A nanobody against a fibrinogen C-terminal domain-containing protein

The surface that this nanobody covers is largely helical. It lies on a vertebrate fibrinogen C-terminal domain-containing protein, where a helix rich in small and aliphatic residues runs beside a second helix, some loops and short stretches of strand. All structures and binding effects described here come from computation, with no experimental measurement.

Target sequence: MIDRPGETLAVVVALMKASTPQVFLRRQNGKLEFFRNWKSYTAGFGNMSDEFWLGLSNLQKITSLGHYELRVDLRDNGESAYAQYDKFTLAEPRTRYKVYLGAYSGTAGDSMSYHQGRPFSTYDNDNDIAVTNCALSYKGAFWYKNCHRVNLMGKYGDSSHSKGINWFHWKGHEHSIEFAEMKIRPANFNNLESRKK

Starting nanobody: QVQLQESGGGLVQPGGSLRLSCIASGRTFELWISGWFRQVPGKERTFVSGILLESGMTYYVNSVKGRFTISRDRAKNTVYLQMNSLKPEDTAVYYCAAVNSDTLKEYWGQGTQVTVSS

In silico complex, binder last:
Amino acid sequence: MIDRPGETLAVVVALMKASTPQVFLRRQNGKLEFFRNWKSYTAGFGNMSDEFWLGLSNLQKITSLGHYELRVDLRDNGESAYAQYDKFTLAEPRTRYKVYLGAYSGTAGDSMSYHQGRPFSTYDNDNDIAVTNCALSYKGAFWYKNCHRVNLMGKYGDSSHSKGINWFHWKGHEHSIEFAEMKIRPANFNNLESRKK
Amino acid sequence: QVQLQESGGGLVQPGGSLRLSCIASGRTFELWISGWFRQVPGKERTFVSGILLESGMTYYVNSVKGRFTISRDRAKNTVYLQMNSLKPEDTAVYYCAAVNSDTLKEYWGQGTQVTVSS
Repeated sequence: MIDRPGETLAVVVALMKASTPQVFLRRQNGKLEFFRNWKSYTAGFGNMSDEFWLGLSNLQKITSLGHYELRVDLRDNGESAYAQYDKFTLAEPRTRYKVYLGAYSGTAGDSMSYHQGRPFSTYDNDNDIAVTNCALSYKGAFWYKNCHRVNLMGKYGDSSHSKGINWFHWKGHEHSIEFAEMKIRPANFNNLESRKK
Repeated sequence: QVQLQESGGGLVQPGGSLRLSCIASGRTFELWISGWFRQVPGKERTFVSGILLESGMTYYVNSVKGRFTISRDRAKNTVYLQMNSLKPEDTAVYYCAAVNSDTLKEYWGQGTQVTVSS
């Protein structure tokens, strides 16, 4: 049973203010293994000061309590690009954390909208629409469809078709990006401040 | 259904240390987030530090980074705040909070006084 909205929001609002933007994925050196099972992707893994994944359960709860934007920052061989979506939410666990995105803006090209509405998949929990198991075939995890245009949890440094850290509309499926971050920020940060006052 | 009990507050000199404890009882296996807030009389309660209980990932307000460390012992249903290099401006009543993972209900402790003075 949920208490009054203002009381329910106090702790989460405070956490988000202390860590805005909240990074929920970082790839930068390949030291952390990202080919992991559903349990790991649900709970989160890694070190927030280096490579990590925040966890689907945490991310879903956070994004369900407010309005959040998605920001993706990419760097490779001295070049930078970004993507931004003015809404980002994950649906409930029973949907396998379907992803919902708002309008795209940025310089990387809109690769993430291919994944709109897809549930999350790991090699041991296949929720894609492909004949094969995308997570298993590409040694990764994502909101796979058939299979991906974004593969940020792919194998670091792997130039094989679709197995690396890919953002299709920027560097294609045969180039693994050297640095990637996914992060969220409250869309109405000042409005949340006003509600507390 | 969940009760939080803080302990470990007291009087300490500037530069000193204290460790606060927050023991949770009741249906504690369903907690998602725990954290510490503090309140100076006549002012609003403000955030100090938080922790995601399953993963152990931590959050801090800037004024305490490098001085305070939040941790948890899941076997004891206890969350700790190690406060080092204490300053007079850290003087406040410290409250423990926790959030249920399913209902998102917030639970609060009674508070423990921390006083930093020479």

Residues are numbered sequentially along each chain, without an antibody numbering scheme. Mutations are always in the binder, and each variant is made from and compared with the running best, initially the starting nanobody.

With I33T and T58D, predicted affinity falls. I33 in CDR1 rests against target L15, a contact that the smaller, more polar threonine does not maintain, and binder E106 also loses target E7. Position 58 in CDR2 only grazes target M48 with either side chain. Lost hydrophobic contact is a plausible cause, though the aspartate may contribute.

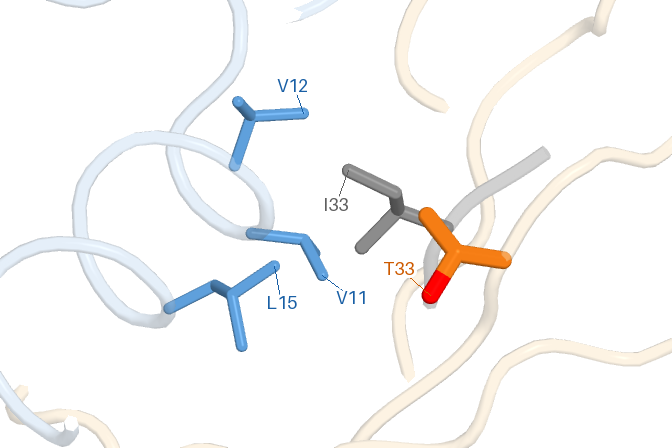
I33T beside target V11, V12 and L15, with the old side chain in gray, the new one in orange and target residues in blue. Dashes in these pictures mark polar contacts in a single prediction; a bond that most other predictions lack is treated as absent in the text.

The pair T58W and L104S is expected to hurt badly. L104 in CDR3 lies against target L65, whereas serine only skims T8 and L65. The tryptophan, despite its bulk, merely brushes target N47, M48 and S49, so it appears to offer little in exchange for the lost leucine contact.

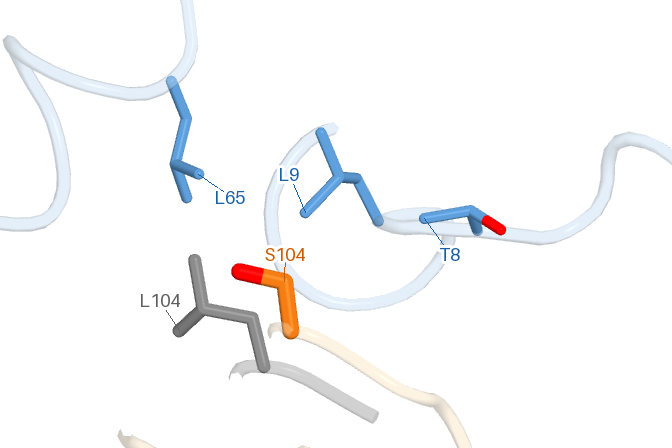
L104S with target T8, L9 and L65.

Combining E54V and Y59D in CDR2 puts the design behind in the prediction. Y59 lies across target L15, S19 and Q22 and hydrogen bonds to Q22; aspartate gives this up and meets K17 and M48 instead. Valine retains little of the contact between E54 and target A43. Elsewhere, binder I33 and F37 gain contacts while V99 and E106 lose some, suggesting a shifted interface.

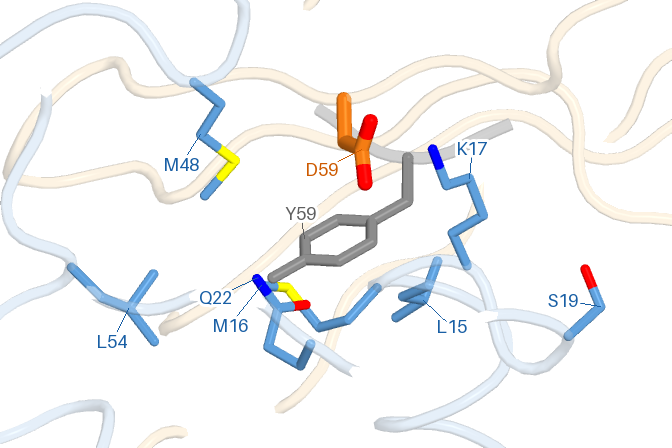
Y59D among target L15, K17, S19, Q22 and M48.

M57I together with E106T is predicted to be damaging. M57 in CDR2 reaches a hydrophobic cluster of target F45, M48, F52 and L54, but the branched isoleucine misses the phenylalanines. E106 in CDR3 lies along target E7, T8, A10 and V11 and hydrogen bonds to the backbone of A10 and V11, whereas threonine makes only glancing contact. Both replacements may be too short.

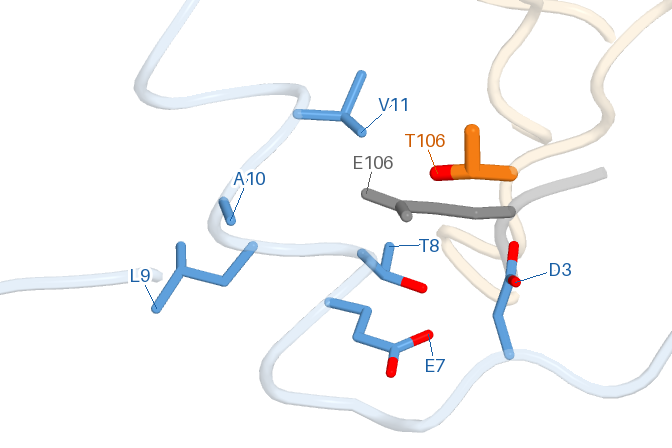
E106T beside target D3, E7, T8, A10 and V11.

Predicted affinity drops steeply for W32Q with M57V. In the running best, W32 in CDR1 sits against target V12, K61 and I62 and hydrogen bonds to N58. The variant cannot be placed reliably, so its contacts are unknown, but shrinking both large nonpolar side chains probably removes much of the buried surface.

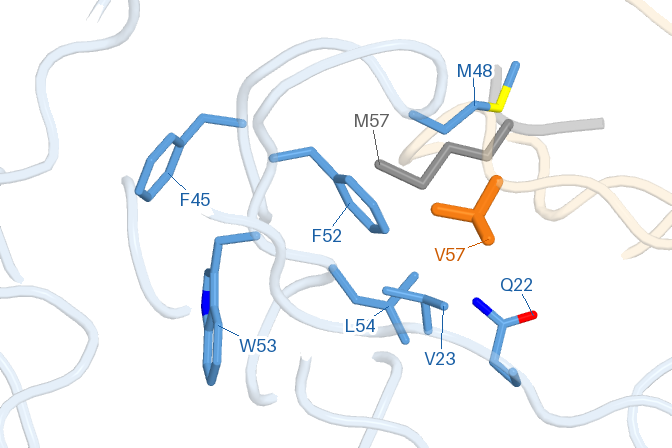
M57V with target F45, M48, F52 and L54.

The variant carrying M57N and T58V comes out far behind in the prediction. Of the methionine's partners on the target, asparagine keeps only M48, and valine loses the faint contact that T58 had with that residue. A short polar amide seems poorly suited to the hydrophobic cluster.

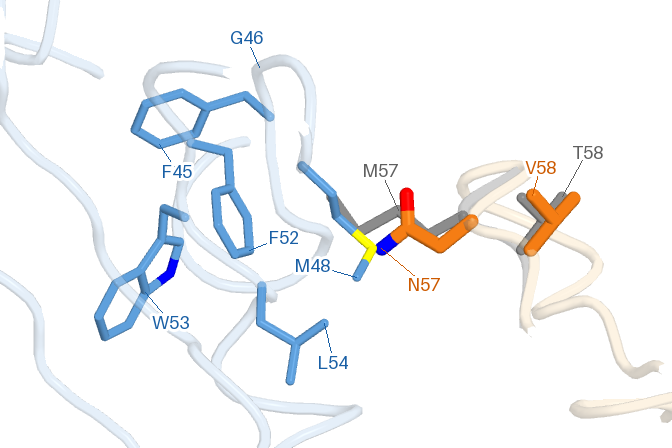
M57N and T58V near target F45, M48, F52 and L54.

L52T and E106N lower predicted affinity. L52 in CDR2 leans on target N58, which threonine hardly reaches. Asparagine stays against target T8 and V11 and bonds to the backbone of E7, but lacks the glutamate's bonds to A10 and V11. New contacts from binder S55 to the target A43 backbone, and from binder V99 to target V12, apparently do not compensate.

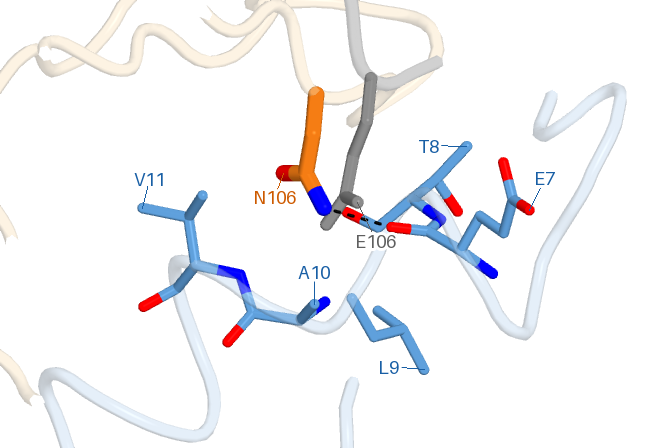
E106N along target E7, T8, A10 and V11.

Introducing L52A and S55A is predicted to be severely damaging, and no dependable binding geometry emerges. Before mutation, L52 contacts target N58, while S55 in CDR2 only brushes A43 and N58. Truncating the leucine may leave a gap, although the serine could matter for the shape of the loop.

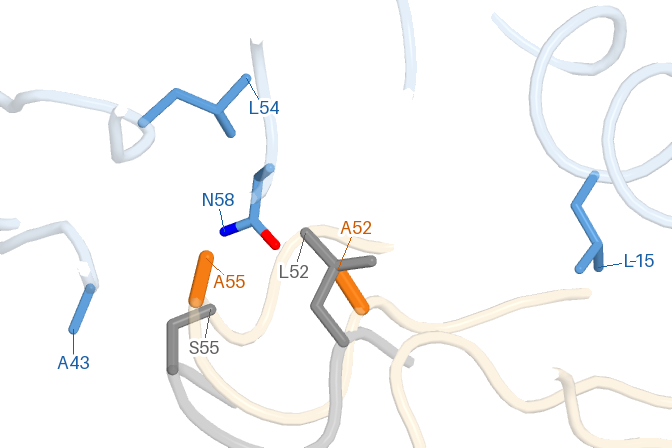
S55A and L52A near target L15, A43, L54 and N58.

With S101N and L104F in CDR3, predicted affinity rises. Asparagine forms a hydrogen bond to target K61, which the serine scarcely reached. Phenylalanine keeps the leucine's contact with target L65 and extends to K61, plausibly because its broad ring can cover the lysine's aliphatic stem. Either mutation may be responsible, and both carry forward in the new running best.

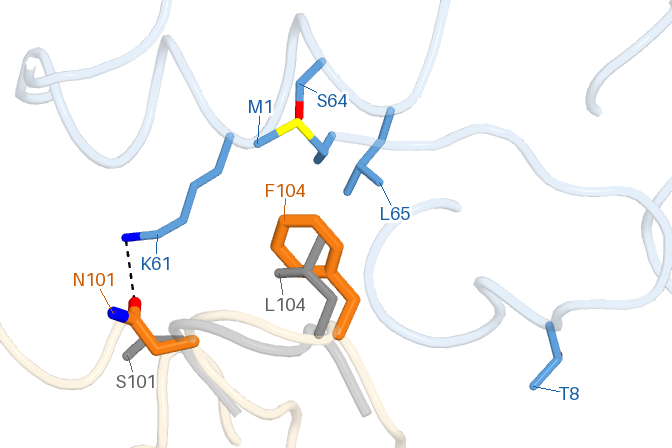
L104F and S101N beside target K61, S64 and L65.

I33T paired with S55G is expected to hurt greatly. The variant has no trustworthy placement on the target. Threonine may again forfeit the contact with target L15, and glycine may loosen CDR2 where the serine lightly met A43 and N58, but these effects cannot be separated.

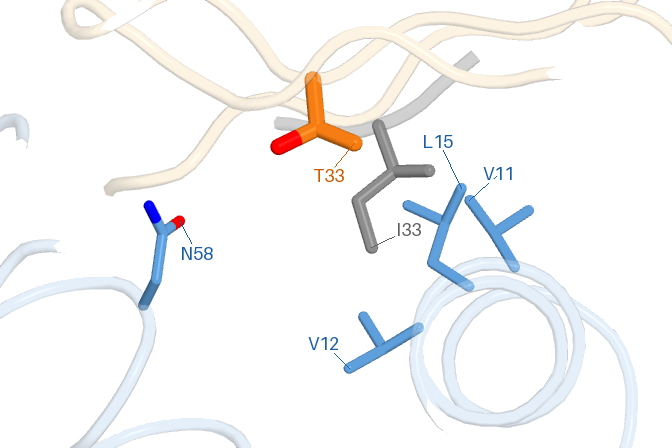
I33T near target V11, V12, L15 and N58.

G50Y and S55R in CDR2 are predicted to be tolerated, leaving the running best in place. Where glycine hardly met target L15, tyrosine contacts L15 and M48 and hydrogen bonds to Q22. Arginine lies against target A43 and bonds to the backbone of G44. Binder A97 and V99 also gain contacts, but W32, F47 and M57 lose target V12, A14 and F45, respectively. The added bulk seems to exchange old contacts for new ones.

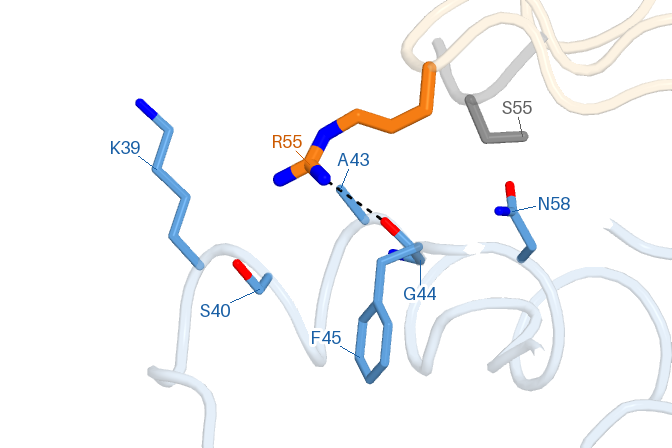
S55R with target A43, G44, F45 and N58.

T58A with N101G comes out ahead in the prediction, and both mutations join the running best. Alanine grazes target M48 much as threonine did, while glycine gives up the hydrogen bond to target K61. The contacts do not explain the gain, though it shows that this bond is dispensable. Glycine may let CDR3 adopt a more comfortable shape.

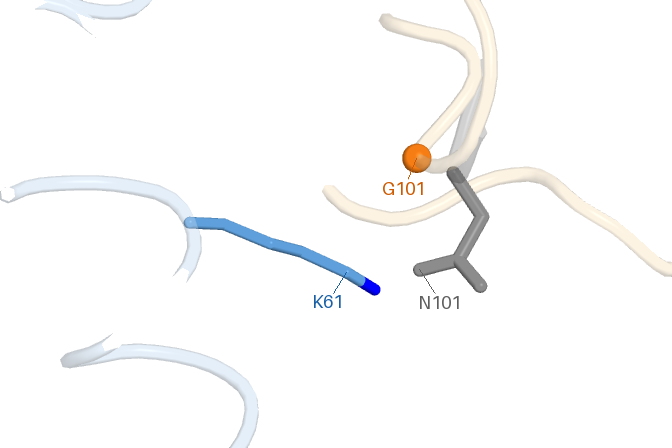
N101G beside target K61.

For M57N and G101P, predicted affinity falls sharply and the binding geometry is uncertain. M57, which by now also contacts target G44, is again replaced by a polar residue unlikely to fill the cluster. Proline, at a position that only skimmed target K61, may additionally constrain the CDR3 backbone.

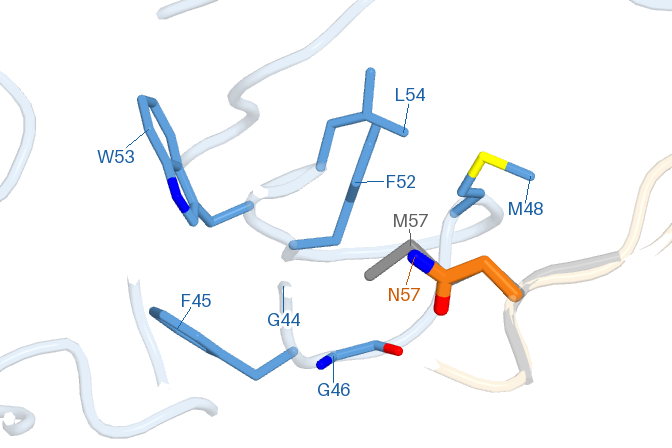
M57N near target G44, F45, M48, F52 and L54, with the variant laid onto the earlier design's pose.

W32I and T103I leave the design far behind in the prediction, without a reliable model of the complex. In the running best, W32 spans target V12, K61, I62 and L65 and bonds to N58. Isoleucine has neither that breadth nor a side-chain donor, so hydrophobicity alone may be insufficient. T103 in CDR3 bonds to target R4 through its backbone, and the effect of replacing it is unclear.

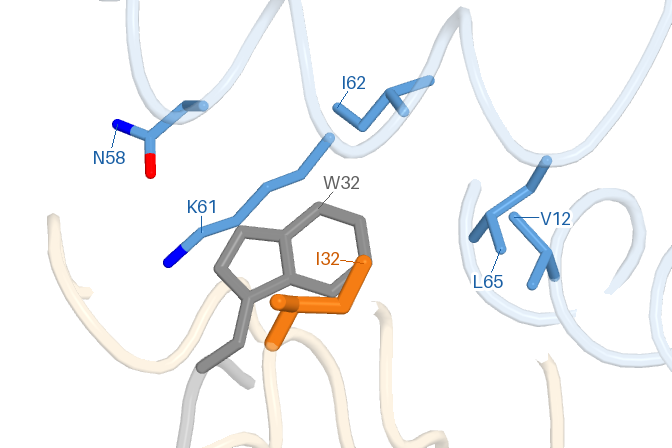
W32I among target V12, N58, K61, I62 and L65.

The combination of N100S and F104L is expected to hurt considerably. F104 contacts target I2, K61 and L65, whereas the restored leucine only brushes T8 and L65. Binder W32 loses target L65, and E106 loses V11 while gaining E7. This supports a role for the aromatic ring, although position 100, with no persistent target contact in either form, could influence CDR3 conformation.

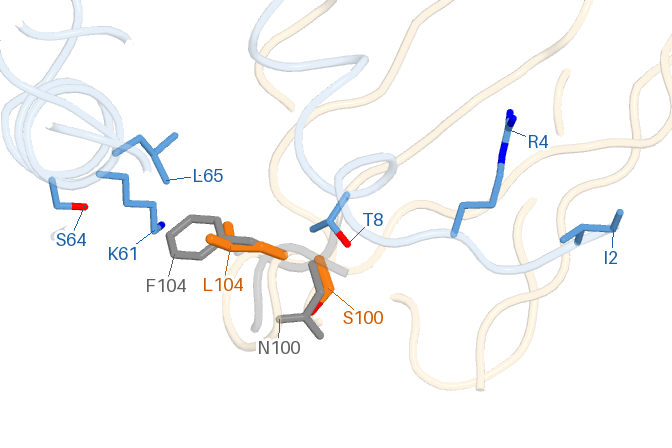
F104L and N100S near target I2, T8, K61 and L65.

Y59N with D102Y reduces predicted affinity. The contacts of Y59 with target L15, S19, Q22 and M48, including the Q22 hydrogen bond, give way to a bond to the backbone of M16. Binder W32 loses target L65, and E106 loses its bond to V11. Position 102 in CDR3 has no lasting target contact before or after, making the loss of Y59 the likelier cause.

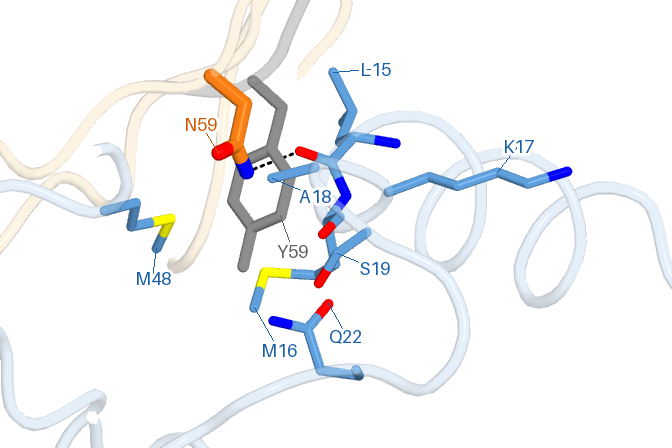
Y59N with target L15, M16, S19, Q22 and M48.

The best design overall carries T58A, S101G (by way of asparagine) and L104F. It comes out far ahead of the starting nanobody in the prediction, with a confidently modelled interface.

Final nanobody: QVQLQESGGGLVQPGGSLRLSCIASGRTFELWISGWFRQVPGKERTFVSGILLESGMAYYVNSVKGRFTISRDRAKNTVYLQMNSLKPEDTAVYYCAAVNGDTFKEYWGQGTQVTVSS

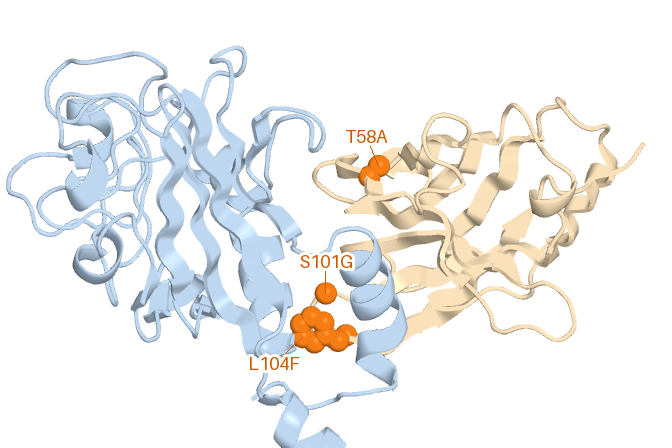
The whole final complex, with the target in pale blue, the binder in pale orange and side chains that differ from the start as orange spheres.

The predictions favor large, well-fitted side chains on this target's hydrophobic patches, although every mutation was tried in a pair and individual roles remain inferred. Tryptophan at binder position 32 and phenylalanine at 104 cover the helix around target K61 and L65, and a long, flexible methionine at 57 reaches the F45, M48, F52 and L54 cluster. Tyrosine at 59 combines contact with target L15 and a hydrogen bond to Q22, while glutamate at 106 engages the backbone of A10 and V11. Aliphatic I33 and L52 appear worth keeping, and framework F37, F47 and W108, never varied, cover the helix from target V11 to A18.

Small residues suffice at binder positions 58 and 101, and added bulk at 50 and 55 brings no net predicted gain. The changes to avoid are those that shorten the main contact residues or replace the hydrophobic ones with polar side chains, even where the replacement offers a new hydrogen bond.